Designing a minibinder against a HEPN domain-containing protein from Pseudonocardiaceae

Target sequence, possibly one domain of the protein: MRRRKDTRGDLARRLKALVDLVDQAILAQPDAESVIADCCRPGDASAAVARRGGRIISEYAYLHESAVELLGDEGPGTLPQRVIELLMYHAETVDEALKLAFPRFPCATWQGHQHAGLGVPARTLREARVALEMWIGELADD

Starting binder sequence: MSLEGLSPEERAERIKAEFKRALREARRRSLSLEELGELMSLKFDFYTAYRELVDDGGSDEEVLELVRRFARVASR

This is the structural model for those sequences.
């Protein structure tokens, strides 16, 4: 595997940039949870819910793409790859909720209570931010 | 480490203690950039898996494997 990191400083800068992306993802979590909750309500979900959900999906997809650009060459099972996977999970989870609320073939008996929100992965992303900061701190030490 | 005869809670506490011991040993070494990255990733995976074990129960095989992997890198 070929890596582009040449120095401790280069790695630390990329990790700090990743923390900034993760901070944006965490700030968006309440809005994502709100959209998922709206998708779970009984009855027809509004066009406004679909528009807000679409913007949130696009935001997480953008953060995911940016994270891949920063650290996508890290191998499987590494912390940056776990973060990249978590960012895509957030986009996919909101998309799943929208698909249940706005099905291609509407079900006459839709009850609107099928989704538990972002779940444990939302907490895992917040914990990953802490782990990234600890790693950045270790890189600053000799 | 011996986990035979321990309750699930006792097993979890022993596993966490062993991980903390391995972490202290790693901190005493001069680590390469690659080693540091591996250990930081394993540390994150351990605490994630450990939390799931404590919250949901079930098998502790994943957390045990993570401690073993961590200890192998830490003892290089």

All structures and outcomes described here were predicted by computation, and none was measured in an experiment.

Round 1. Changing the binder's phenylalanine 44 to leucine produced a design that ranked far lower than the start. From helix 2, Phe44 had packed against the target's Leu79, Arg82, Thr124, Glu127, Ala128 and Ala131, whereas the variant could not be placed reliably on the target. Leucine is also hydrophobic, which suggests that this pocket depends on the size and flat shape of the phenyl ring.

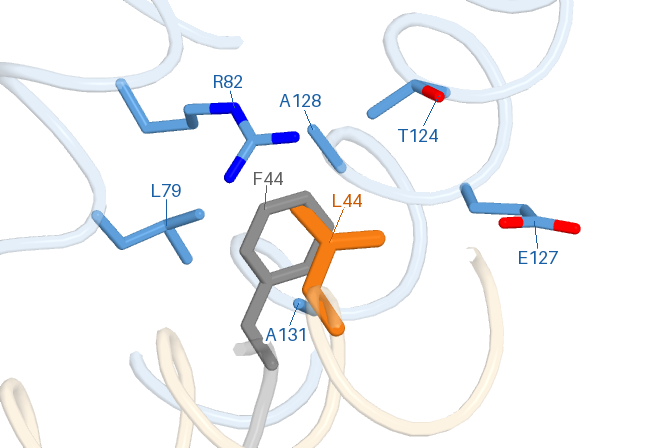
Phenylalanine 44 to leucine, with the old side chain in gray, the new one in orange, and target residues Leu79, Arg82, Thr124, Glu127, Ala128 and Ala131 in blue. These views use one predicted model apiece and draw its polar contacts as dashes; only those that persist from model to model count as bonds in the text.

Round 2. Substituting leucine 36 to glutamate, also in helix 2, was predicted to diminish binding greatly. Leu36 had rested against the target's Trp135, Glu138 and Leu139, and the variant had no dependable binding mode. A carboxylate is costly to remove from water, and here it would probably also be repelled by Glu138.

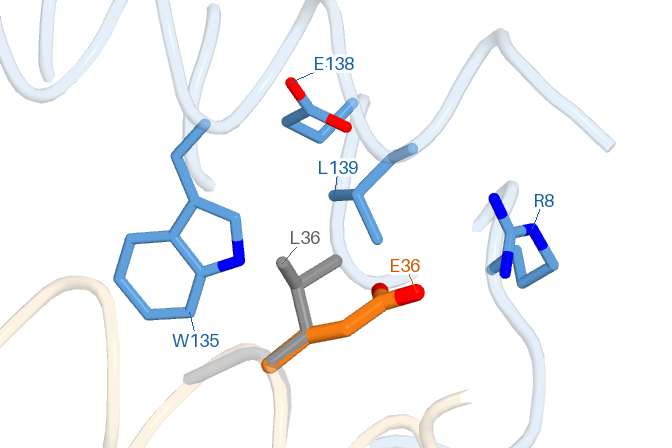
Leucine 36 to glutamate, overlaid on the earlier design's pose, with target residues Arg8, Trp135, Glu138 and Leu139.

Round 3. Two helix 2 substitutions, leucine 36 to arginine and lysine 43 to valine, together ranked far worse than the start. The binder's Lys43 had only grazed the target's Met134, so the loss of Leu36 is the likelier reason that no convincing complex formed, although the two were not separated. The surface around the target's Trp135 seemed to suit neither sign of charge.

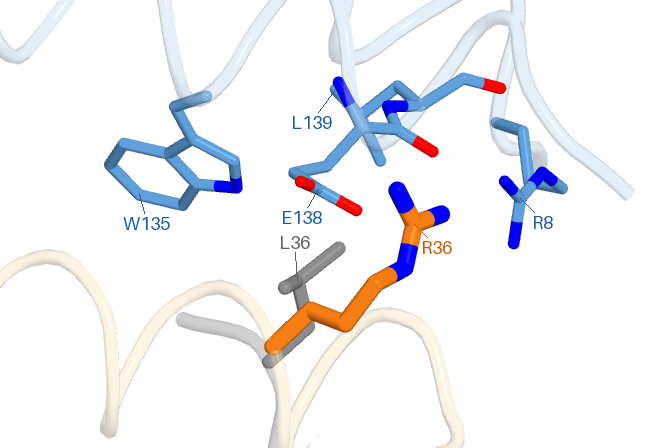
Leucine 36 to arginine, overlaid on the earlier design's pose, with target residues Arg8, Trp135, Glu138 and Leu139.

Round 4. With alanine 71 changed to lysine, the binder ranked higher than the start. This position lies in helix 3, and neither residue made a lasting contact with the target, so the contacts do not explain the gain. The variant became the current lead, and Lys71 was carried forward.

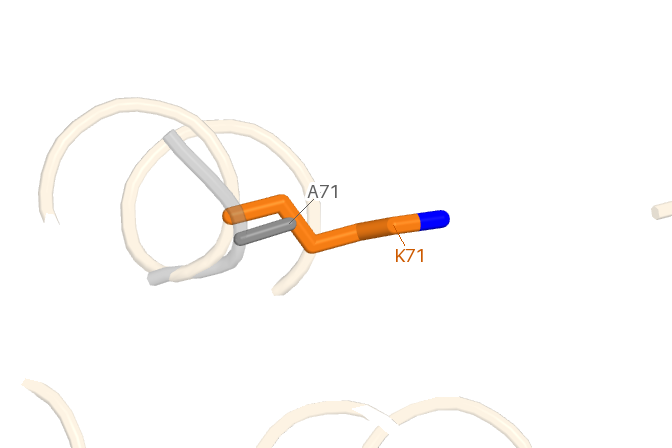
Alanine 71 to lysine, with no target residue near enough to be drawn.

Round 5. Leucine 36 to glutamate, now made alongside Lys71, underperformed the current lead in silico by a wide margin. Packing against the target's Trp135, Glu138 and Leu139 again gave way to an uncertain placement. The new lysine evidently could not compensate.

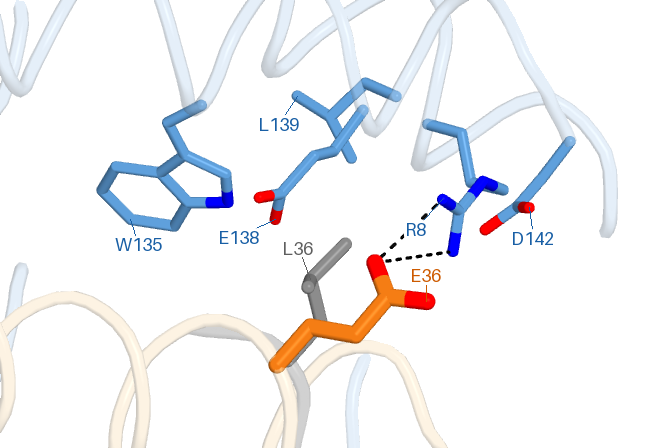
Leucine 36 to glutamate beside target residues Arg8, Trp135, Glu138, Leu139 and Asp142.

Round 6. Arginine 29 to lysine, paired with phenylalanine 44 to leucine, gave a much poorer predicted binder. Arg29, in a binder loop, had no persistent partner on the target, and lysine preserved its charge. The lack of a well-defined complex more plausibly came from removing the Phe44 ring, as in round 1.

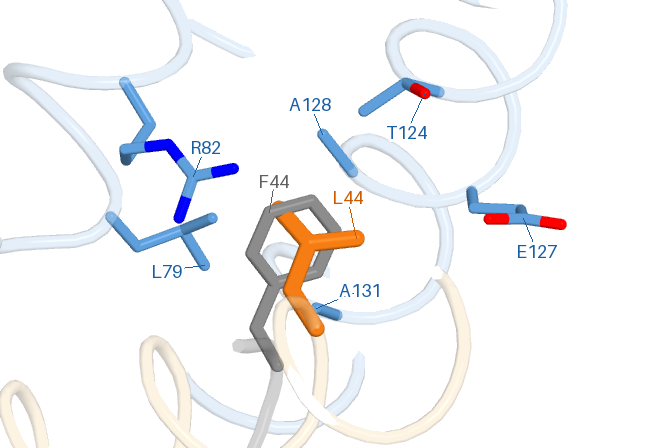
Phenylalanine 44 to leucine among target residues Leu79, Arg82, Thr124, Glu127, Ala128 and Ala131.

Round 7. The combination of tyrosine 47 to methionine and phenylalanine 70 to leucine outperformed the current lead in silico. In helix 2, Tyr47 had made no stable contact, whereas Met47 packed against the target's Glu127, a residue bordering the pocket for the binder's Phe44. Position 70, in helix 3, had no regular target contact before or after, and a salt bridge between the binder's Asp55 and the target's Arg123 was lost. Flexible methionine may have settled along the glutamate's carbon chain more easily than a rigid ring, but neither substitution was tested alone. Both joined Lys71 in the current lead.

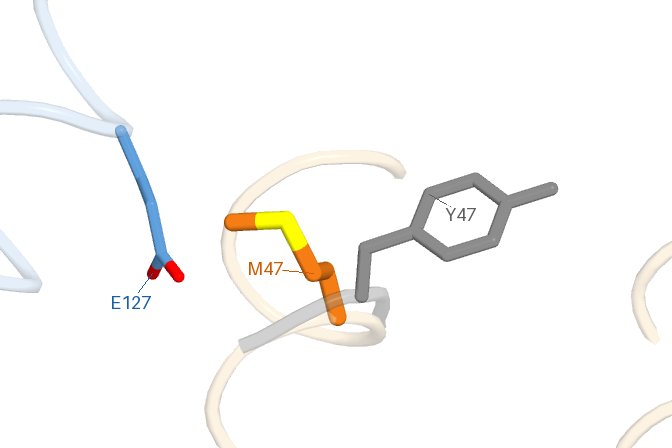
Tyrosine 47 to methionine next to the target's Glu127.

Round 8. When phenylalanine 44 to leucine was combined with valine 67 to lysine, the design ranked far below the current lead. Val67, in the binder's helix 3, had not engaged the target consistently, while Phe44 had filled the space between the target's Leu79 and Ala128. The variant found no trustworthy pose, for which the ring's removal was probably sufficient, though an effect of Lys67 on the binder's fold cannot be excluded.

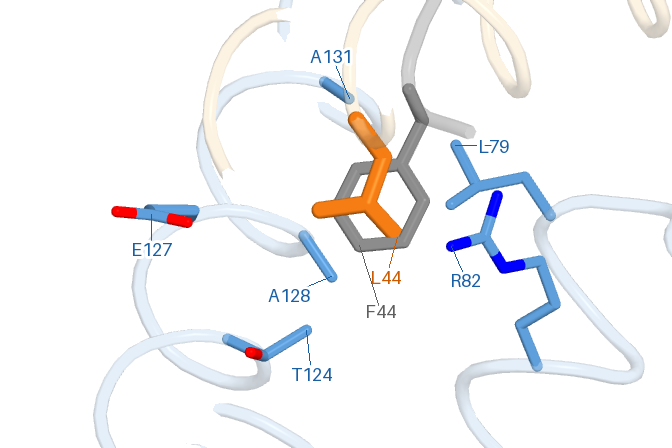
Phenylalanine 44 to leucine, shown with target residues Leu79, Arg82, Thr124, Glu127, Ala128 and Ala131.

Round 9. Phenylalanine 44 to tyrosine was predicted to diminish binding sharply. Tyrosine keeps the aromatic ring and adds only a hydroxyl, yet the binder no longer docked with any certainty. The pocket lined by the target's Leu79, Ala128 and Ala131 may offer neither room nor a hydrogen-bond partner for that group. Taken with the leucine result, this pointed to a close fit for phenylalanine itself.

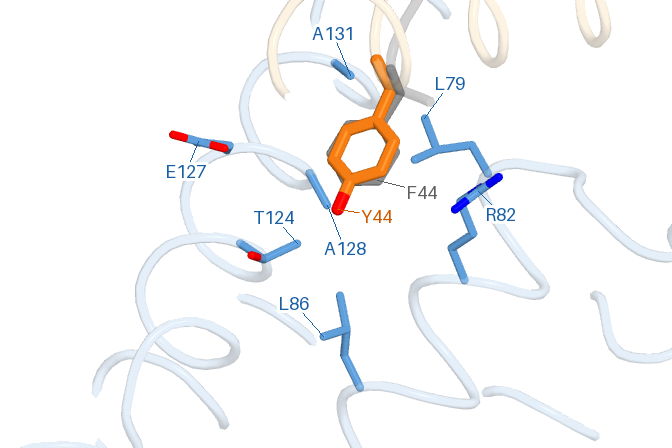
Phenylalanine 44 to tyrosine among target residues Leu79, Arg82, Leu86, Thr124, Glu127, Ala128 and Ala131.

Round 10. A variant carrying methionine 40 to phenylalanine and phenylalanine 44 to leucine ranked much worse. The binder's Met40, one helical turn from Phe44, had lain against the target's Met134, Trp135 and Glu138, and the variant's interface was left undefined. A ring at position 40 thus did not make up for the one removed at 44, but its own effect remained unknown.

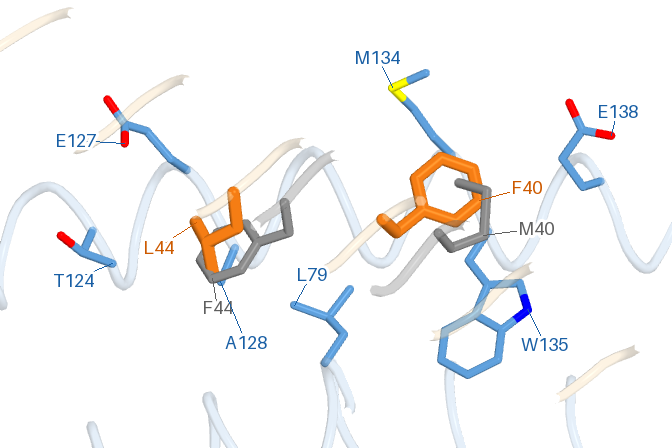
Methionine 40 to phenylalanine and phenylalanine 44 to leucine, with target residues including Leu79, Glu127, Met134 and Trp135.

Round 11. Applied to the current lead, leucine 36 to glutamate made a far poorer predicted binder. Here Leu36 had contacted the target's Trp135 and Glu138, and glutamate again left the binder without a reliable position. The same result in three backgrounds argued for a local mismatch in chemistry.

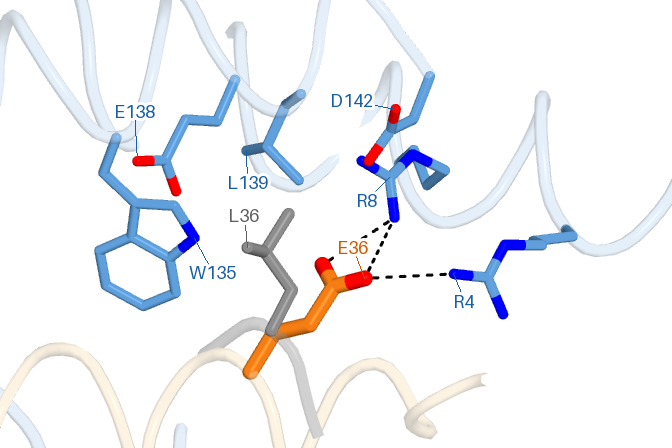
Leucine 36 to glutamate near target residues Arg4, Arg8, Trp135, Glu138, Leu139 and Asp142.

Round 12. Leucine 36 to glutamate together with methionine 40 to phenylalanine underperformed heavily in silico. Both original side chains had leaned on the target's Trp135 and Glu138, and no credible complex emerged without them. Since Glu36 alone had been so damaging, this round said little about Phe40.

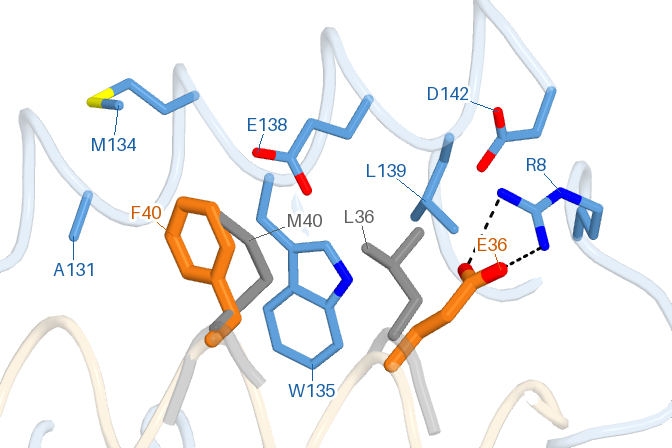
Leucine 36 to glutamate and methionine 40 to phenylalanine, with target residues including Met134, Trp135, Glu138 and Leu139.

Round 13. On its own, phenylalanine 44 to leucine ranked far lower than the current lead. The ring's broad packing was once more replaced by an unresolved interface. The binder's Met47, which had shared the target's Glu127 with Phe44, apparently did not make the ring dispensable.

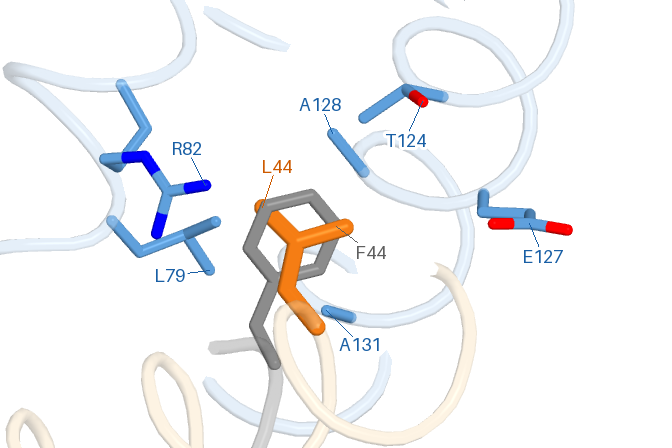
Phenylalanine 44 to leucine beside target residues Leu79, Arg82, Thr124, Glu127, Ala128 and Ala131.

Round 14. In helix 1, arginine 27 to leucine was predicted to diminish binding substantially. Arg27 had formed a salt bridge with the target's Glu138, against which Leu27 could only pack. Elsewhere, the binder's Lys43 and Met47 gained packing on the target's Met134 and Val130, respectively, and its Asp55 regained the salt bridge to Arg123. However, the binder's Met40 lost touch with the target's Glu138, as did Phe44 with Ala131. The Arg27 charge pair may have helped seat helix 2, and the contacts gained did not offset those lost.

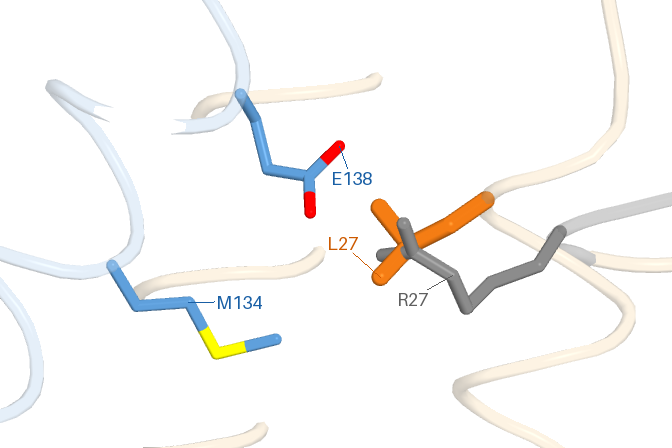
Arginine 27 to leucine with the target's Met134 and Glu138.

Round 15. Changing leucine 36 to tyrosine left the design ranked far worse. Leucine's fit against the target's Trp135 and Glu138 gave way to no clear binding mode. Tyrosine is uncharged, so charge alone could not account for the sensitivity of this position. The site appeared to favor a side chain that is both compact and nonpolar.

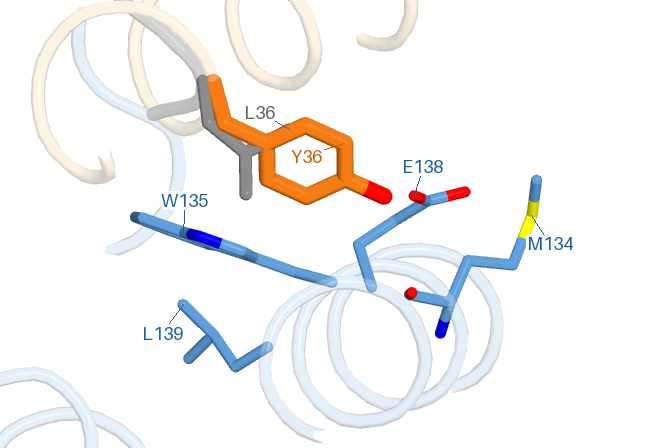
Leucine 36 to tyrosine, overlaid on the earlier design's pose, with target residues Met134, Trp135, Glu138 and Leu139.

Round 16. Leucine 33 to lysine, in helix 2, yielded a much poorer predicted binder. Leu33 had packed against the target's Arg8, and the variant could not be positioned with confidence. Arginine offers a hydrocarbon stretch for a leucine to rest on, whereas lysine probably brought two positive charges together.

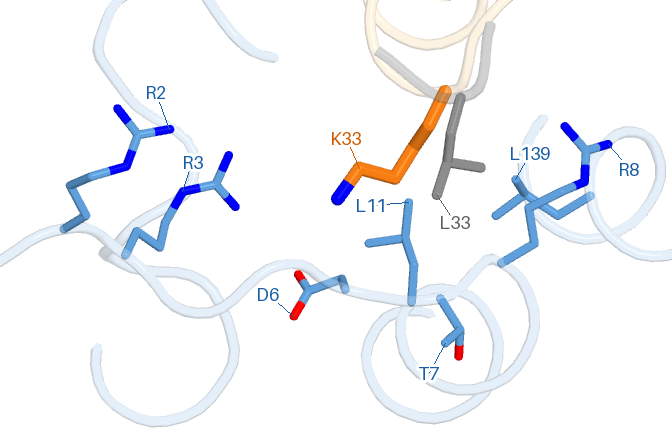
Leucine 33 to lysine near target residues including Asp6, Thr7, Arg8, Leu11 and Leu139.

Round 17. Pairing leucine 36 to glutamate with phenylalanine 44 to leucine gave a design that greatly underperformed in silico. It altered the side chains facing both the target's Trp135 patch and its Leu79 pocket, and no settled pose resulted. Each substitution had been harmful alone, and neither rescued the other.

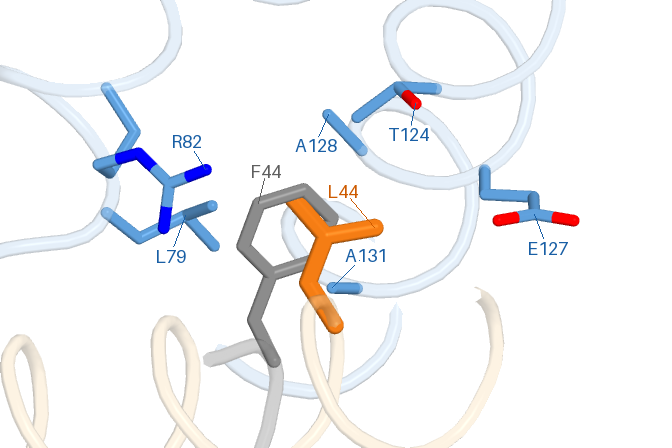
Phenylalanine 44 to leucine, drawn with target residues Leu79, Arg82, Thr124, Glu127, Ala128 and Ala131.

Round 18. With leucine 36 changed to glutamine and aspartate 45 to lysine, the binder ranked much lower. Asp45, in helix 2, had made a salt bridge with the target's Arg82, so lysine would be expected to turn attraction into repulsion. Glutamine put a polar amide where leucine had met the target's Trp135. Either change, or both, could explain the variant's uncertain placement.

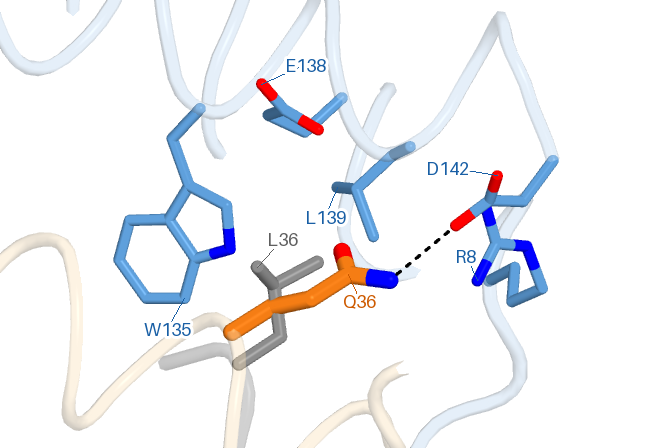
Leucine 36 to glutamine beside target residues Arg8, Trp135, Glu138, Leu139 and Asp142.

The best design overall came from round 7 and carried alanine 71 to lysine, tyrosine 47 to methionine and phenylalanine 70 to leucine. It ranked far higher than the start, and its interface was predicted with confidence.

Final binder sequence: MSLEGLSPEERAERIKAEFKRALREARRRSLSLEELGELMSLKFDFMTAYRELVDDGGSDEEVLELVRRLKRVASR

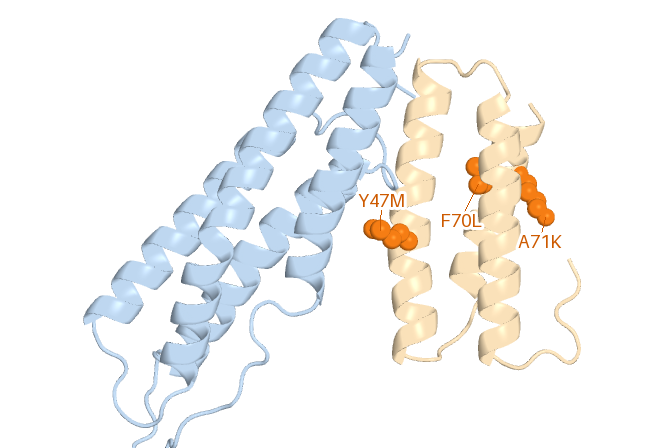
The whole final complex, with the target in pale blue, the binder in pale orange, and side chains that differ from the start as orange spheres.

For this target, the predictions favor a binder that presents a closely fitting nonpolar face on helix 2. Position 44 calls for phenylalanine in the pocket around the target's Leu79, Ala128 and Ala131. Leucine is favored at position 36, against the target's Trp135, and at position 33, against its Arg8. The binder's Met40 also covers Trp135, and its Ser41 hydrogen-bonds to the backbone of the target's Leu79, although Met40 was never changed alone and Ser41 was never varied. Met47, Leu70 and Lys71 are worth keeping in the binder, with the caveat that only Met47 makes a steady modelled contact and its contribution was not isolated.

Around that face, the predictions favor complementary charges: the binder's Arg27 with the target's Glu138, Asp45 with the target's Arg82, and Arg51 with the target's Glu127. Only the first of these pairs was probed by a single substitution. The changes predicted to diminish binding, and so best avoided, are leucine or tyrosine at binder position 44, glutamate or tyrosine at 36 (and probably other charged or polar residues there), lysine at 33 and leucine at 27.